This site asks a binder to handle two kinds of chemistry at once. On TsaE, a bacterial protein involved in making the tRNA modification threonylcarbamoyladenosine, a strand and a neighbouring stretch of loops and short helices mix aromatic and aliphatic side chains with many carboxylates. A binder has to cover the greasy parts without stranding charges or backbone polar groups away from water.

The target sequence: MIVESTPDPVVVQAIVWQTEADTRAFARRLAAHPALRNAFIELHGELGAGKTTFVRHLLHALGVHGRIKSPTYAVVEPHEVADLHIWHFDFYRFDDPREWEDAGFRDIFASPGLKLAEWPEKATQYIPRADLAIKIEAMLDESRQVSLSAQTPLGRELLA

The starting binder, a nanobody: EVQLVESGGGVVQPGGSLRLSCAASGSTIIVLLMAWYRQAPGKQRELVALISDSGNTYSADSVKGRFTISRVNAKDTVYLQMNSLRPEDTALYYCYMLKLIDGRLRSYWGQGTLVTVSS

Predicted complex (target, then binder):
């Protein structure tokens, strides 16, 4: 059964990050967009695809300083820059989607700020619909094939 | 079995301070996240503050600058220092901890400690 009650068109773009500099440039463009400050972004890709690298560049562009790691063990890492709350999730360790229902994470998604989720497929039925889904595939030449799916008006604005 | 024991609630005048504490009993298993939630009468529960195992913290905008969360990993203990208390901070405060046990994530909630701010 399809449960999307608001039939927002999904816009899909395909781009290539030839080098990490391209990842950084894309992250900087997103960081400059005011709509990002309340967006939910999903990050898909296998281990080593570049999800955390993208997050690092994005958070640095937003002004988060210091070392940024995936919160694989902690599930979520909060960050704050000025008045922007940033929530970096990694659901890799979620083995049962019902663990979302037992956790207090629902309240986090209701709060203001930017939400970034790595491994969102581990919690698919329980997390909100993302504004933007980014799928990263590492290629043999170390470039990245990147699929961008804007699923809401806010997500489409981020890609405009 | 793991139980969370909160303490430090009470009645205080506006502008006063309280320090909430919450300790996990019976377990030395690593605590991944520690947080404080609150629920005022007739309102939905809200996240007040959160601290990750790396030490990064969050405080809700309504309490920023007034409440500080901290943790002591050796004791599986989380604290909430509440300063400059206001009547709207009156609520039942719940401790939350997320643990990894036998490869599964498990959430633990305390029973709550009441904070009343009134003149």
């Amino acid at each position: 059964m399809i449960v999307e009650s608001t039939p927002d068109p999904v816009v899909v773009q395909a781009i290539v990050w030839q080098t990490e500099a391209d990842t950084r440039a894309f992250a900087r463009r997103l960081a400059a967009h005011p709509a990002l400050r309340n967006a939910f972004i999903e990050l898909h890709g296998e281990l080593g695809a570049g999800k955390t690298t993208f997050v690092r560049h994005l958070l640095h562009a937003l002004g988060v300083h210091g070392r940024i790691k995936s919160p694989t063990y902690a599930v979520v890492e909060p960050h704050e820059v000025a008045d922007l709350h940033i929530w970096h999730f990694d659901f890799y360790r979620f083995d049962d989607p019902r663990e979302w229902e037992d956790a207090g994470f629902r309240d986090i998604f209701a709060s203001p700020g930017l939400k970034l989720a790595e491994w969102p497929e581990k919690a698919t039925q329980y997390i909100p619909r993302a504004d933007l889904a980014i799928k990263i595939e590492a290629m043999l030449d170390e470039s990245r094939q990147v699929s961008l799916s804007a699923q809401t008006p806010l997500g489409r604005e981020l890609l405009a | 079995e793991v139980q969370l024991v909160e303490s430090g609630g009470g009645v205080v005048q506006p502008g006063g301070s309280l320090r909430l504490s919450c300790a996990a009993s019976g377990s030395t298993i690593i605590v991944l996240l520690m947080a404080w939630y609150r629920q005022a009468p007739g309102k939905q529960r809200e996240l007040v503050a959160l601290i990750s195992d790396s030490g990064n913290t969050y405080s809700a905008d309504s309490v920023k600058g007034r409440f500080t969360i901290s943790r002591v990993n050796a004791k599986d203990t989380v604290y909430l220092q509440m300063n400059s208390l206001r009547p709207e901070d009156t609520a039942l405060y719940y401790c939350y901890m997320l643990k990894l046990i036998d490869g599964r994530l498990r959430s633990y909630w305390g029973q709550g400690t009441l904070v009343t701010v009134s003149s």

Numbering runs sequentially along each chain, with no antibody scheme. All structures and outcomes here are computational predictions, untested at the bench. Edits are always on the binder, and each variant is built on and compared with the parent sequence, meaning the best design up to that point.

The first variant combines Y58K and Y96H. In CDR2, Y58 lies against target P78, H85 and W87, while Y96 in CDR3 touches target A103. Predicted binding comes out much weaker than for the parent sequence, and the complex cannot be placed reliably. Losing an aromatic ring over proline and tryptophan is a plausible cause, but either edit could be responsible.

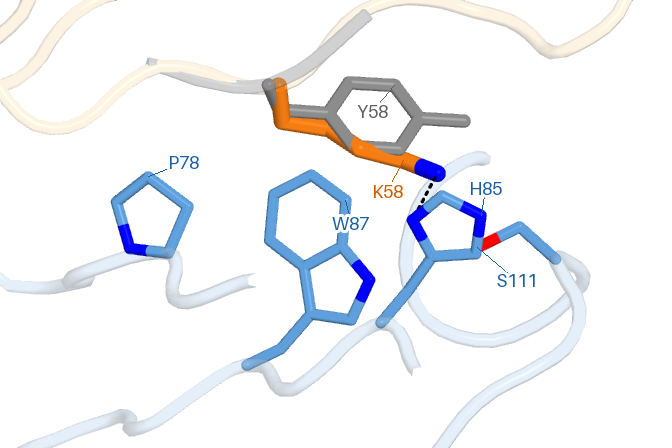
Y58K beside target P78, H85 and W87, with the old side chain gray, the new one orange and target residues blue. Only one of the repeated predictions is pictured each time, with dashes for its possible hydrogen bonds; the text goes by what most predictions agree on, which may be fewer bonds.

Next come L33R and L100I. L33 in CDR1 contacts target A74 and V76; L100 in CDR3 has no steady partner. Modelled binding is severely impaired. R33 gains a salt bridge to target E99 and a hydrogen bond to the A74 backbone, and I100 reaches target Y73, but binder S54 and R104 lose polar contacts. Burying a charge beside valine may cost more than the bridge repays.

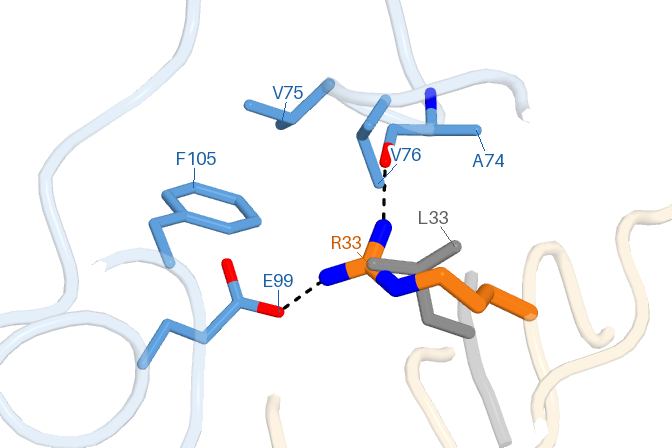
L33R with target A74, V76 and E99.

L32A and S54N change a CDR1 leucine resting on target Y73 and A74 and a CDR2 serine hydrogen-bonded to target E77. In silico, this looks like a downgrade. N54 keeps the hydrogen bond, whereas A32 loses steady contact, so the missing hydrophobic cover is the likelier cause.

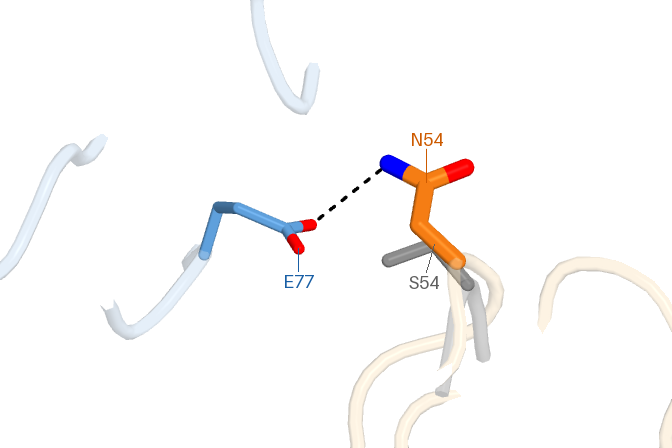
S54N beside target E77.

Now take T57K with L105Y. T57 only grazes target P78. L105 in CDR3 sits against target V75, F94 and E99, with a backbone hydrogen bond to E99. Following these edits, the complex shows improved predicted binding. Y105 keeps those contacts, adds target R93 and hydrogen-bonds to the backbone of target T72 and Y73. K57 stays peripheral, so the likely explanation is a ring that fills the pocket and anchors its hydroxyl. Both edits enter the parent sequence.

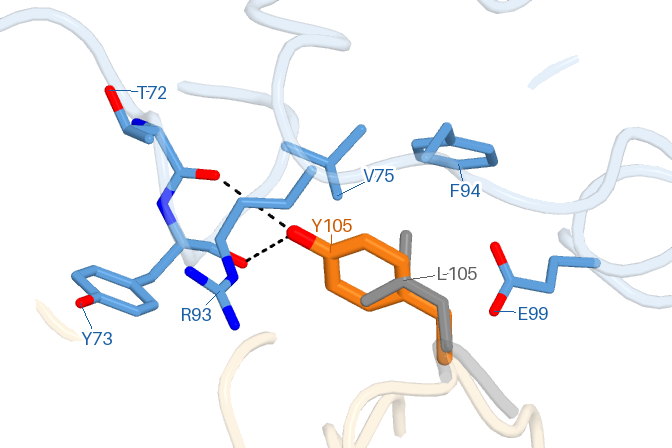
L105Y among target T72, Y73, V75, R93, F94 and E99.

L50T and N56T both fall in CDR2. L50 covers target P78 and W87, and N56 lies along target E77 and P78, hydrogen-bonding to the E77 side chain and P78 backbone. Compared with the parent sequence, this variant shows a large loss of predicted affinity. T50 hardly reaches W87, and T56 keeps the E77 bond but drops the backbone one. Threonine seems too short for both jobs.

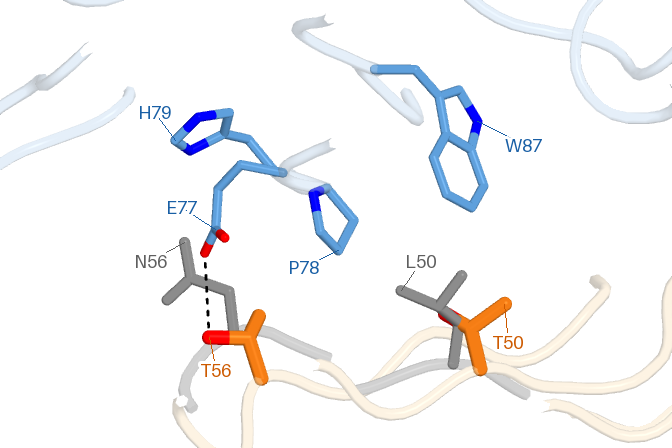
N56T and L50T with target E77, P78 and W87.

The next variant pairs S52T with Y105L. S52 hydrogen-bonds to target E77, and Y105 fills the pocket around target V75 and F94. These edits make computed binding weaker. T52 still bonds to E77, but L105 retains only F94, which fits the idea that tyrosine contributed to the earlier gain.

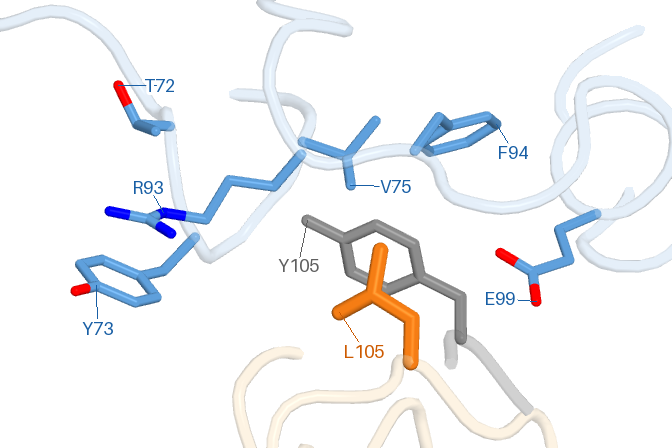
Y105L with target T72, Y73, V75, R93, F94 and E99.

Another variant puts Y105L with L32A, changing that pocket tyrosine and the leucine against target Y73 and A74. Binding is predicted to come out weaker than for the parent sequence. L105 touches target V75, F94 and E99 but makes no hydrogen bonds, and A32 again loses steady contact. Both losses probably count.

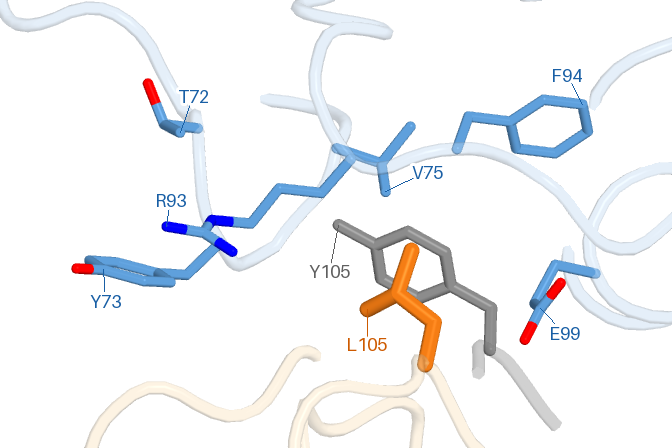
Y105L beside target V75, R93, F94 and E99.

L33E and Y105M alter the leucine now touching target V76 and F105, along with the pocket tyrosine. Predicted binding is badly impaired. E33 hydrogen-bonds to the backbone of target V75 and V76, while M105 contacts target V75, R93 and F94 without tyrosine's polar anchors. Binder L47 and L50 also come off target W87. As with arginine, a charge at position 33 may suit this nonpolar spot poorly.

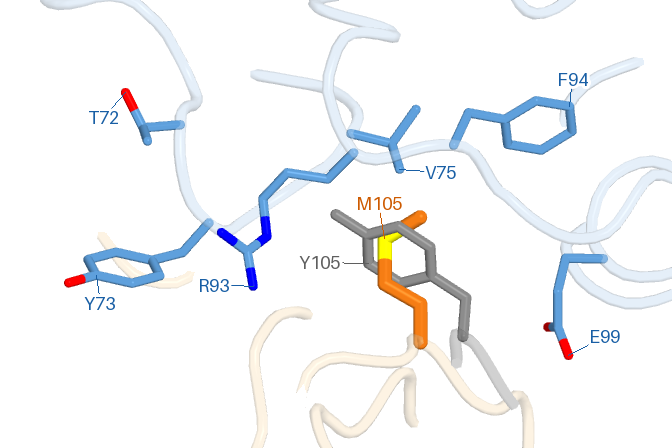
Y105M with target V75, R93 and F94.

S52V and Y58M replace a serine bonded to target E77 and the ring over target P78, H85 and W87. The calculation points to a downgrade. M58 keeps those neighbours and adds target E80, while V52 touches P78 but cannot hydrogen-bond to E77. The lost hydroxyl is the clearest suspect, though methionine may also fit less well than a flat ring.

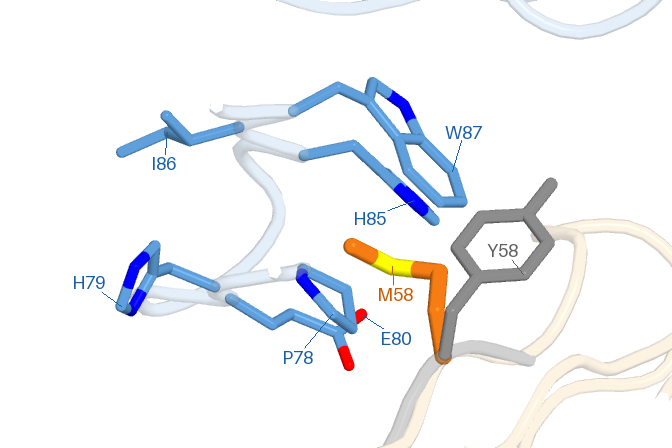
Y58M with target P78, E80, H85 and W87.

S52Y and Y58E revisit the same two residues, the partners of target E77 and of the W87 patch. The complex shows sharply impaired predicted binding, with no dependable arrangement to inspect. Tyrosine may crowd position 52, and glutamate would bring a negative charge to a hydrophobic patch flanked by acids.

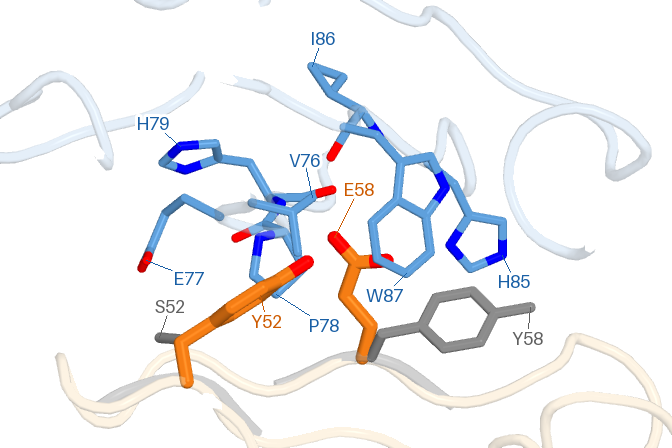
Y58E and S52Y laid onto the earlier design's pose, near target E77, P78, H85 and W87.

Then come S59T and R104N. S59 brushes target H85, and R104 in CDR3 leans on target E99. Compared with the parent sequence, predicted affinity is essentially unchanged. T59 remains marginal, and N104 only skims target D96 and E99, suggesting that neither position bears much load in this background. The parent sequence stays as it is.

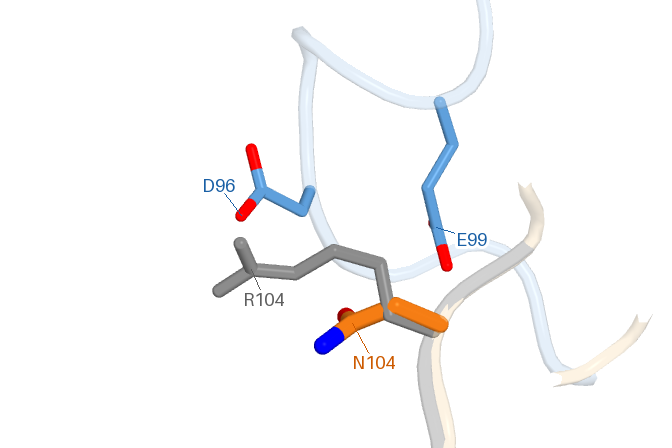
R104N near target D96 and E99.

Y105F and S107G involve the tyrosine bonded to the target T72 and Y73 backbone and a CDR3 serine lightly touching target D102 and A103. Together they make modelled binding weaker. F105 preserves the ring contacts but loses the bonds to T72 and Y73, and G107 remains marginal. That suggests the hydroxyl matters, although glycine could also loosen the loop.

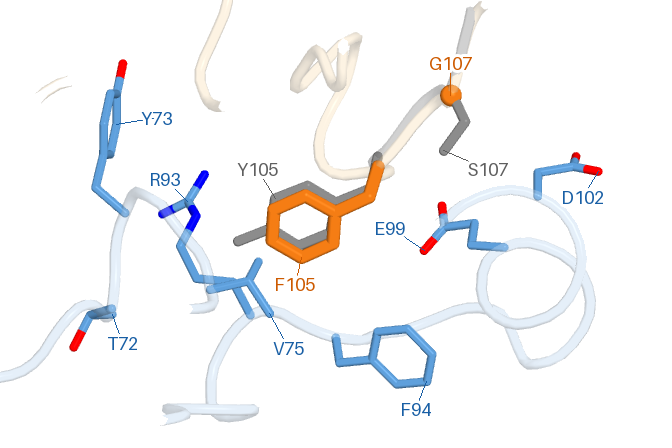
Y105F and S107G with target T72, Y73, F94, E99 and D102.

L50D and R104L change the leucine over target P78 and W87 and the arginine against target E99. Predicted binding comes out far weaker than for the parent sequence, and no trustworthy binding mode emerges. Since position 104 tolerated asparagine, suspicion falls mainly on pressing a carboxylate against tryptophan and proline.

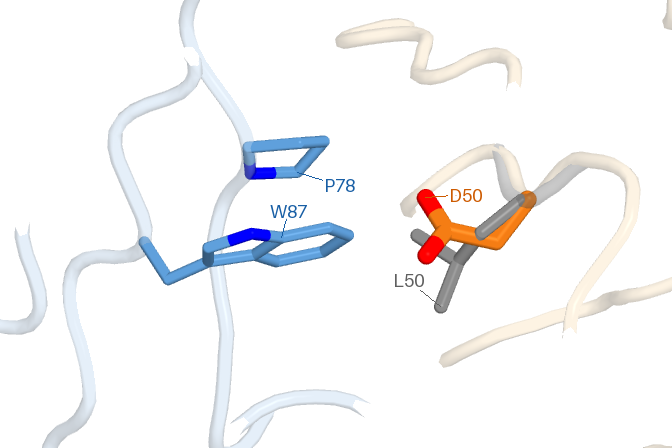
L50D laid onto the earlier design's pose, beside target P78 and W87.

G103R and S107H are both in CDR3, where G103 skims target E99 and S107 grazes target D102 and A103. Computed binding is improved. H107 hydrogen-bonds to the target E99 backbone and settles against target D102, A103 and F105, apparently filling space that serine left open. R103 makes little contact, though its charge could help near so many acids. Both edits join the parent sequence.

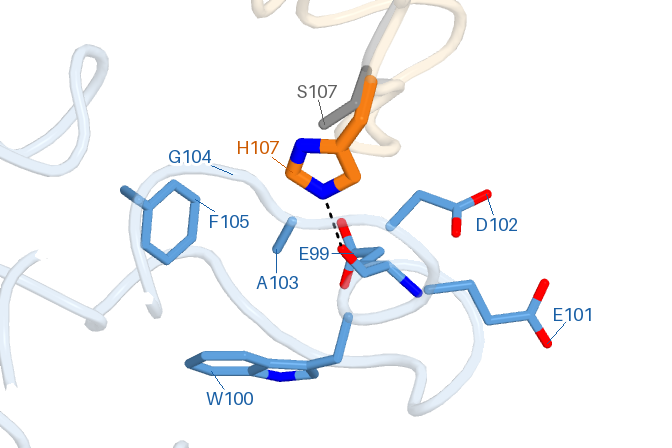
S107H with target E99, D102, A103 and F105.

S52G and S54K replace the two serines that hydrogen-bond to target E77. In silico, the variant looks like a downgrade. G52 has no steady contact, and K54 scarcely reaches the glutamate. Short, well-placed donors seem to serve E77 better than a flexible positive charge nearby.

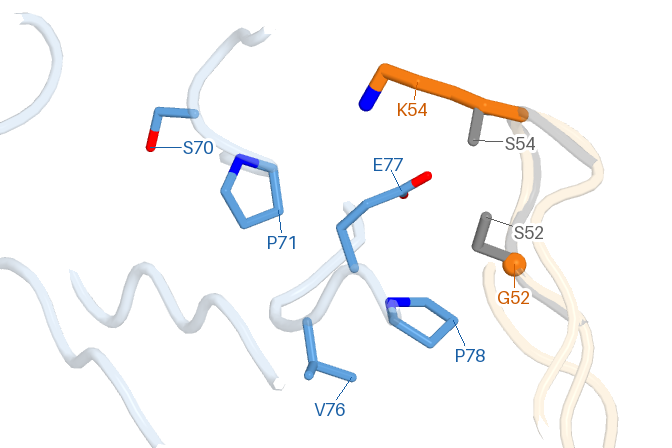
S54K and S52G near target V76, E77 and P78.

L32G with Y105L changes the leucine touching target A74 and the tyrosine in the target V75 and F94 pocket. The modelled complex shows greatly impaired binding. G32 loses steady contact, L105 only skims the pocket, and binder R45 loses its salt bridge to target D107. Weakening two neighbouring supports probably unsettles the wider interface.

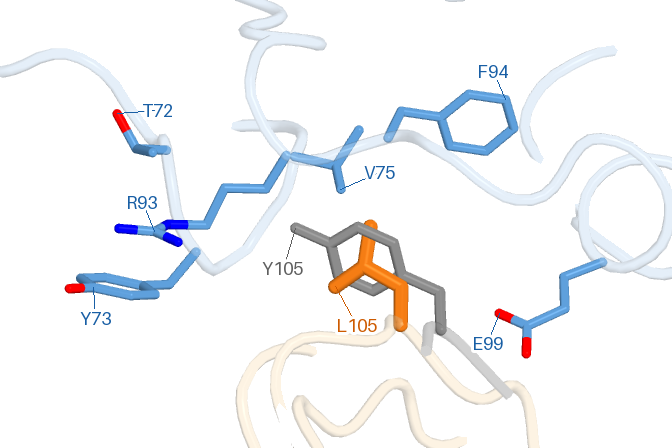
Y105L with target Y73, V75, R93, F94 and E99.

Y58Q and H107Q swap two rings for amides. Y58 rests on target H85 and W87, while H107 bonds to the target E99 backbone and contacts target D102, A103 and F105. Against the parent sequence, there is a large loss of predicted affinity. Q58 gains hydrogen bonds to target H85 and the I86 backbone. Q107 bonds to the D102 backbone instead and leaves target F105, and binder Y37 loses target G104. The new polar contacts apparently cannot replace ring packing.

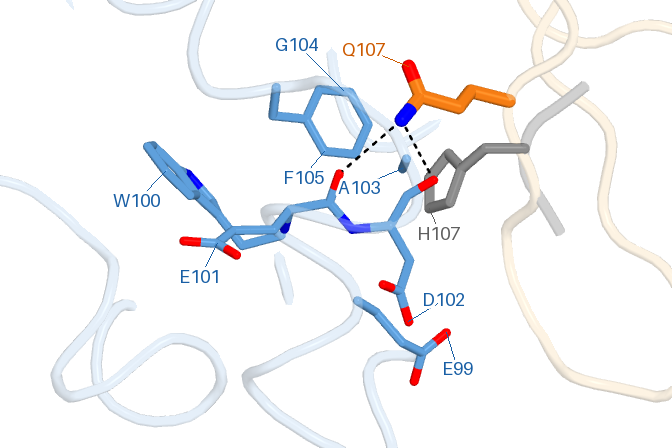
H107Q with target E99, D102, A103 and F105.

S52T and R104S alter a serine bonded to target E77 and an arginine that, in this parent sequence, bridges to target D96 and lies by R98 and E99. These edits make predicted binding much weaker. T52 keeps its bond, S104 loses the bridge, and binder L33 and L98 come off target V76 and V75. The arginine may matter more now, or threonine's methyl may displace CDR2; the contacts do not settle which.

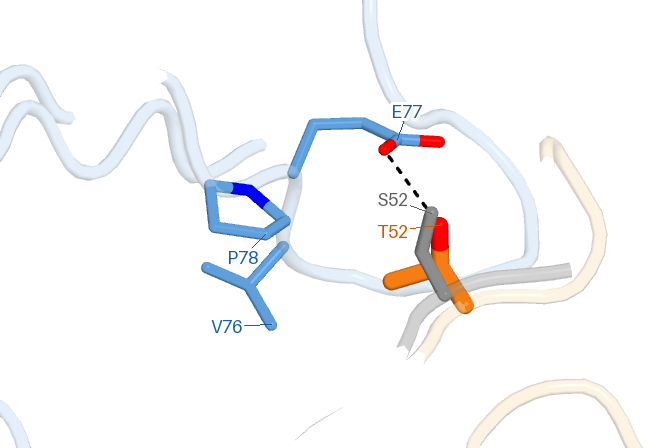
S52T beside target V76, E77 and P78.

The best design overall carries T57K, G103R, L105Y and S107H. It has a confidently modelled interface and is predicted to bind far better than the starting nanobody.

Its sequence: EVQLVESGGGVVQPGGSLRLSCAASGSTIIVLLMAWYRQAPGKQRELVALISDSGNKYSADSVKGRFTISRVNAKDTVYLQMNSLRPEDTALYYCYMLKLIDRRYRHYWGQGTLVTVSS

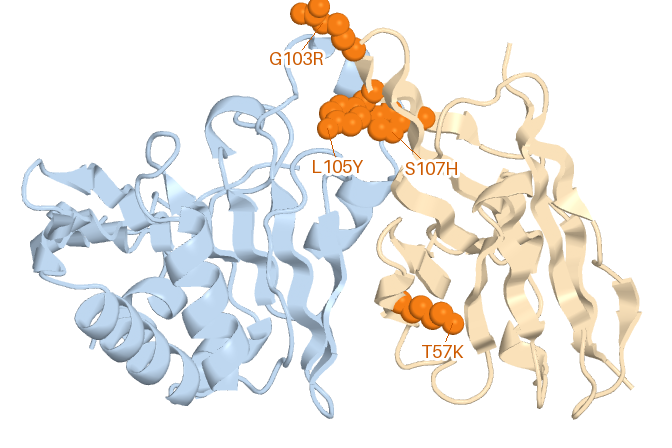
The whole final complex, with the target pale blue, the binder pale orange and side chains that differ from the start as orange spheres.

Bearing in mind that every edit came paired with another, the predictions favor two rings in CDR3. Tyrosine at binder position 105 fills the pocket of target V75, R93, F94 and E99 while bonding to the T72 and Y73 backbone. Histidine at 107 combines a bond to the target E99 backbone with packing against target D102, A103 and F105.

Elsewhere, they favor keeping binder L50 and Y58 over the target W87 patch, and binder L32 and L33 against target A74 and V76. Target E77 is best served by the small donors S52, S54 and N56. Binder R104 is worth retaining near target D96, though the evidence is mixed. The things to avoid are charges at binder positions 33, 50 and 58, shortened leucines, bulk at 52, and trading a well-seated ring for extra hydrogen bonds.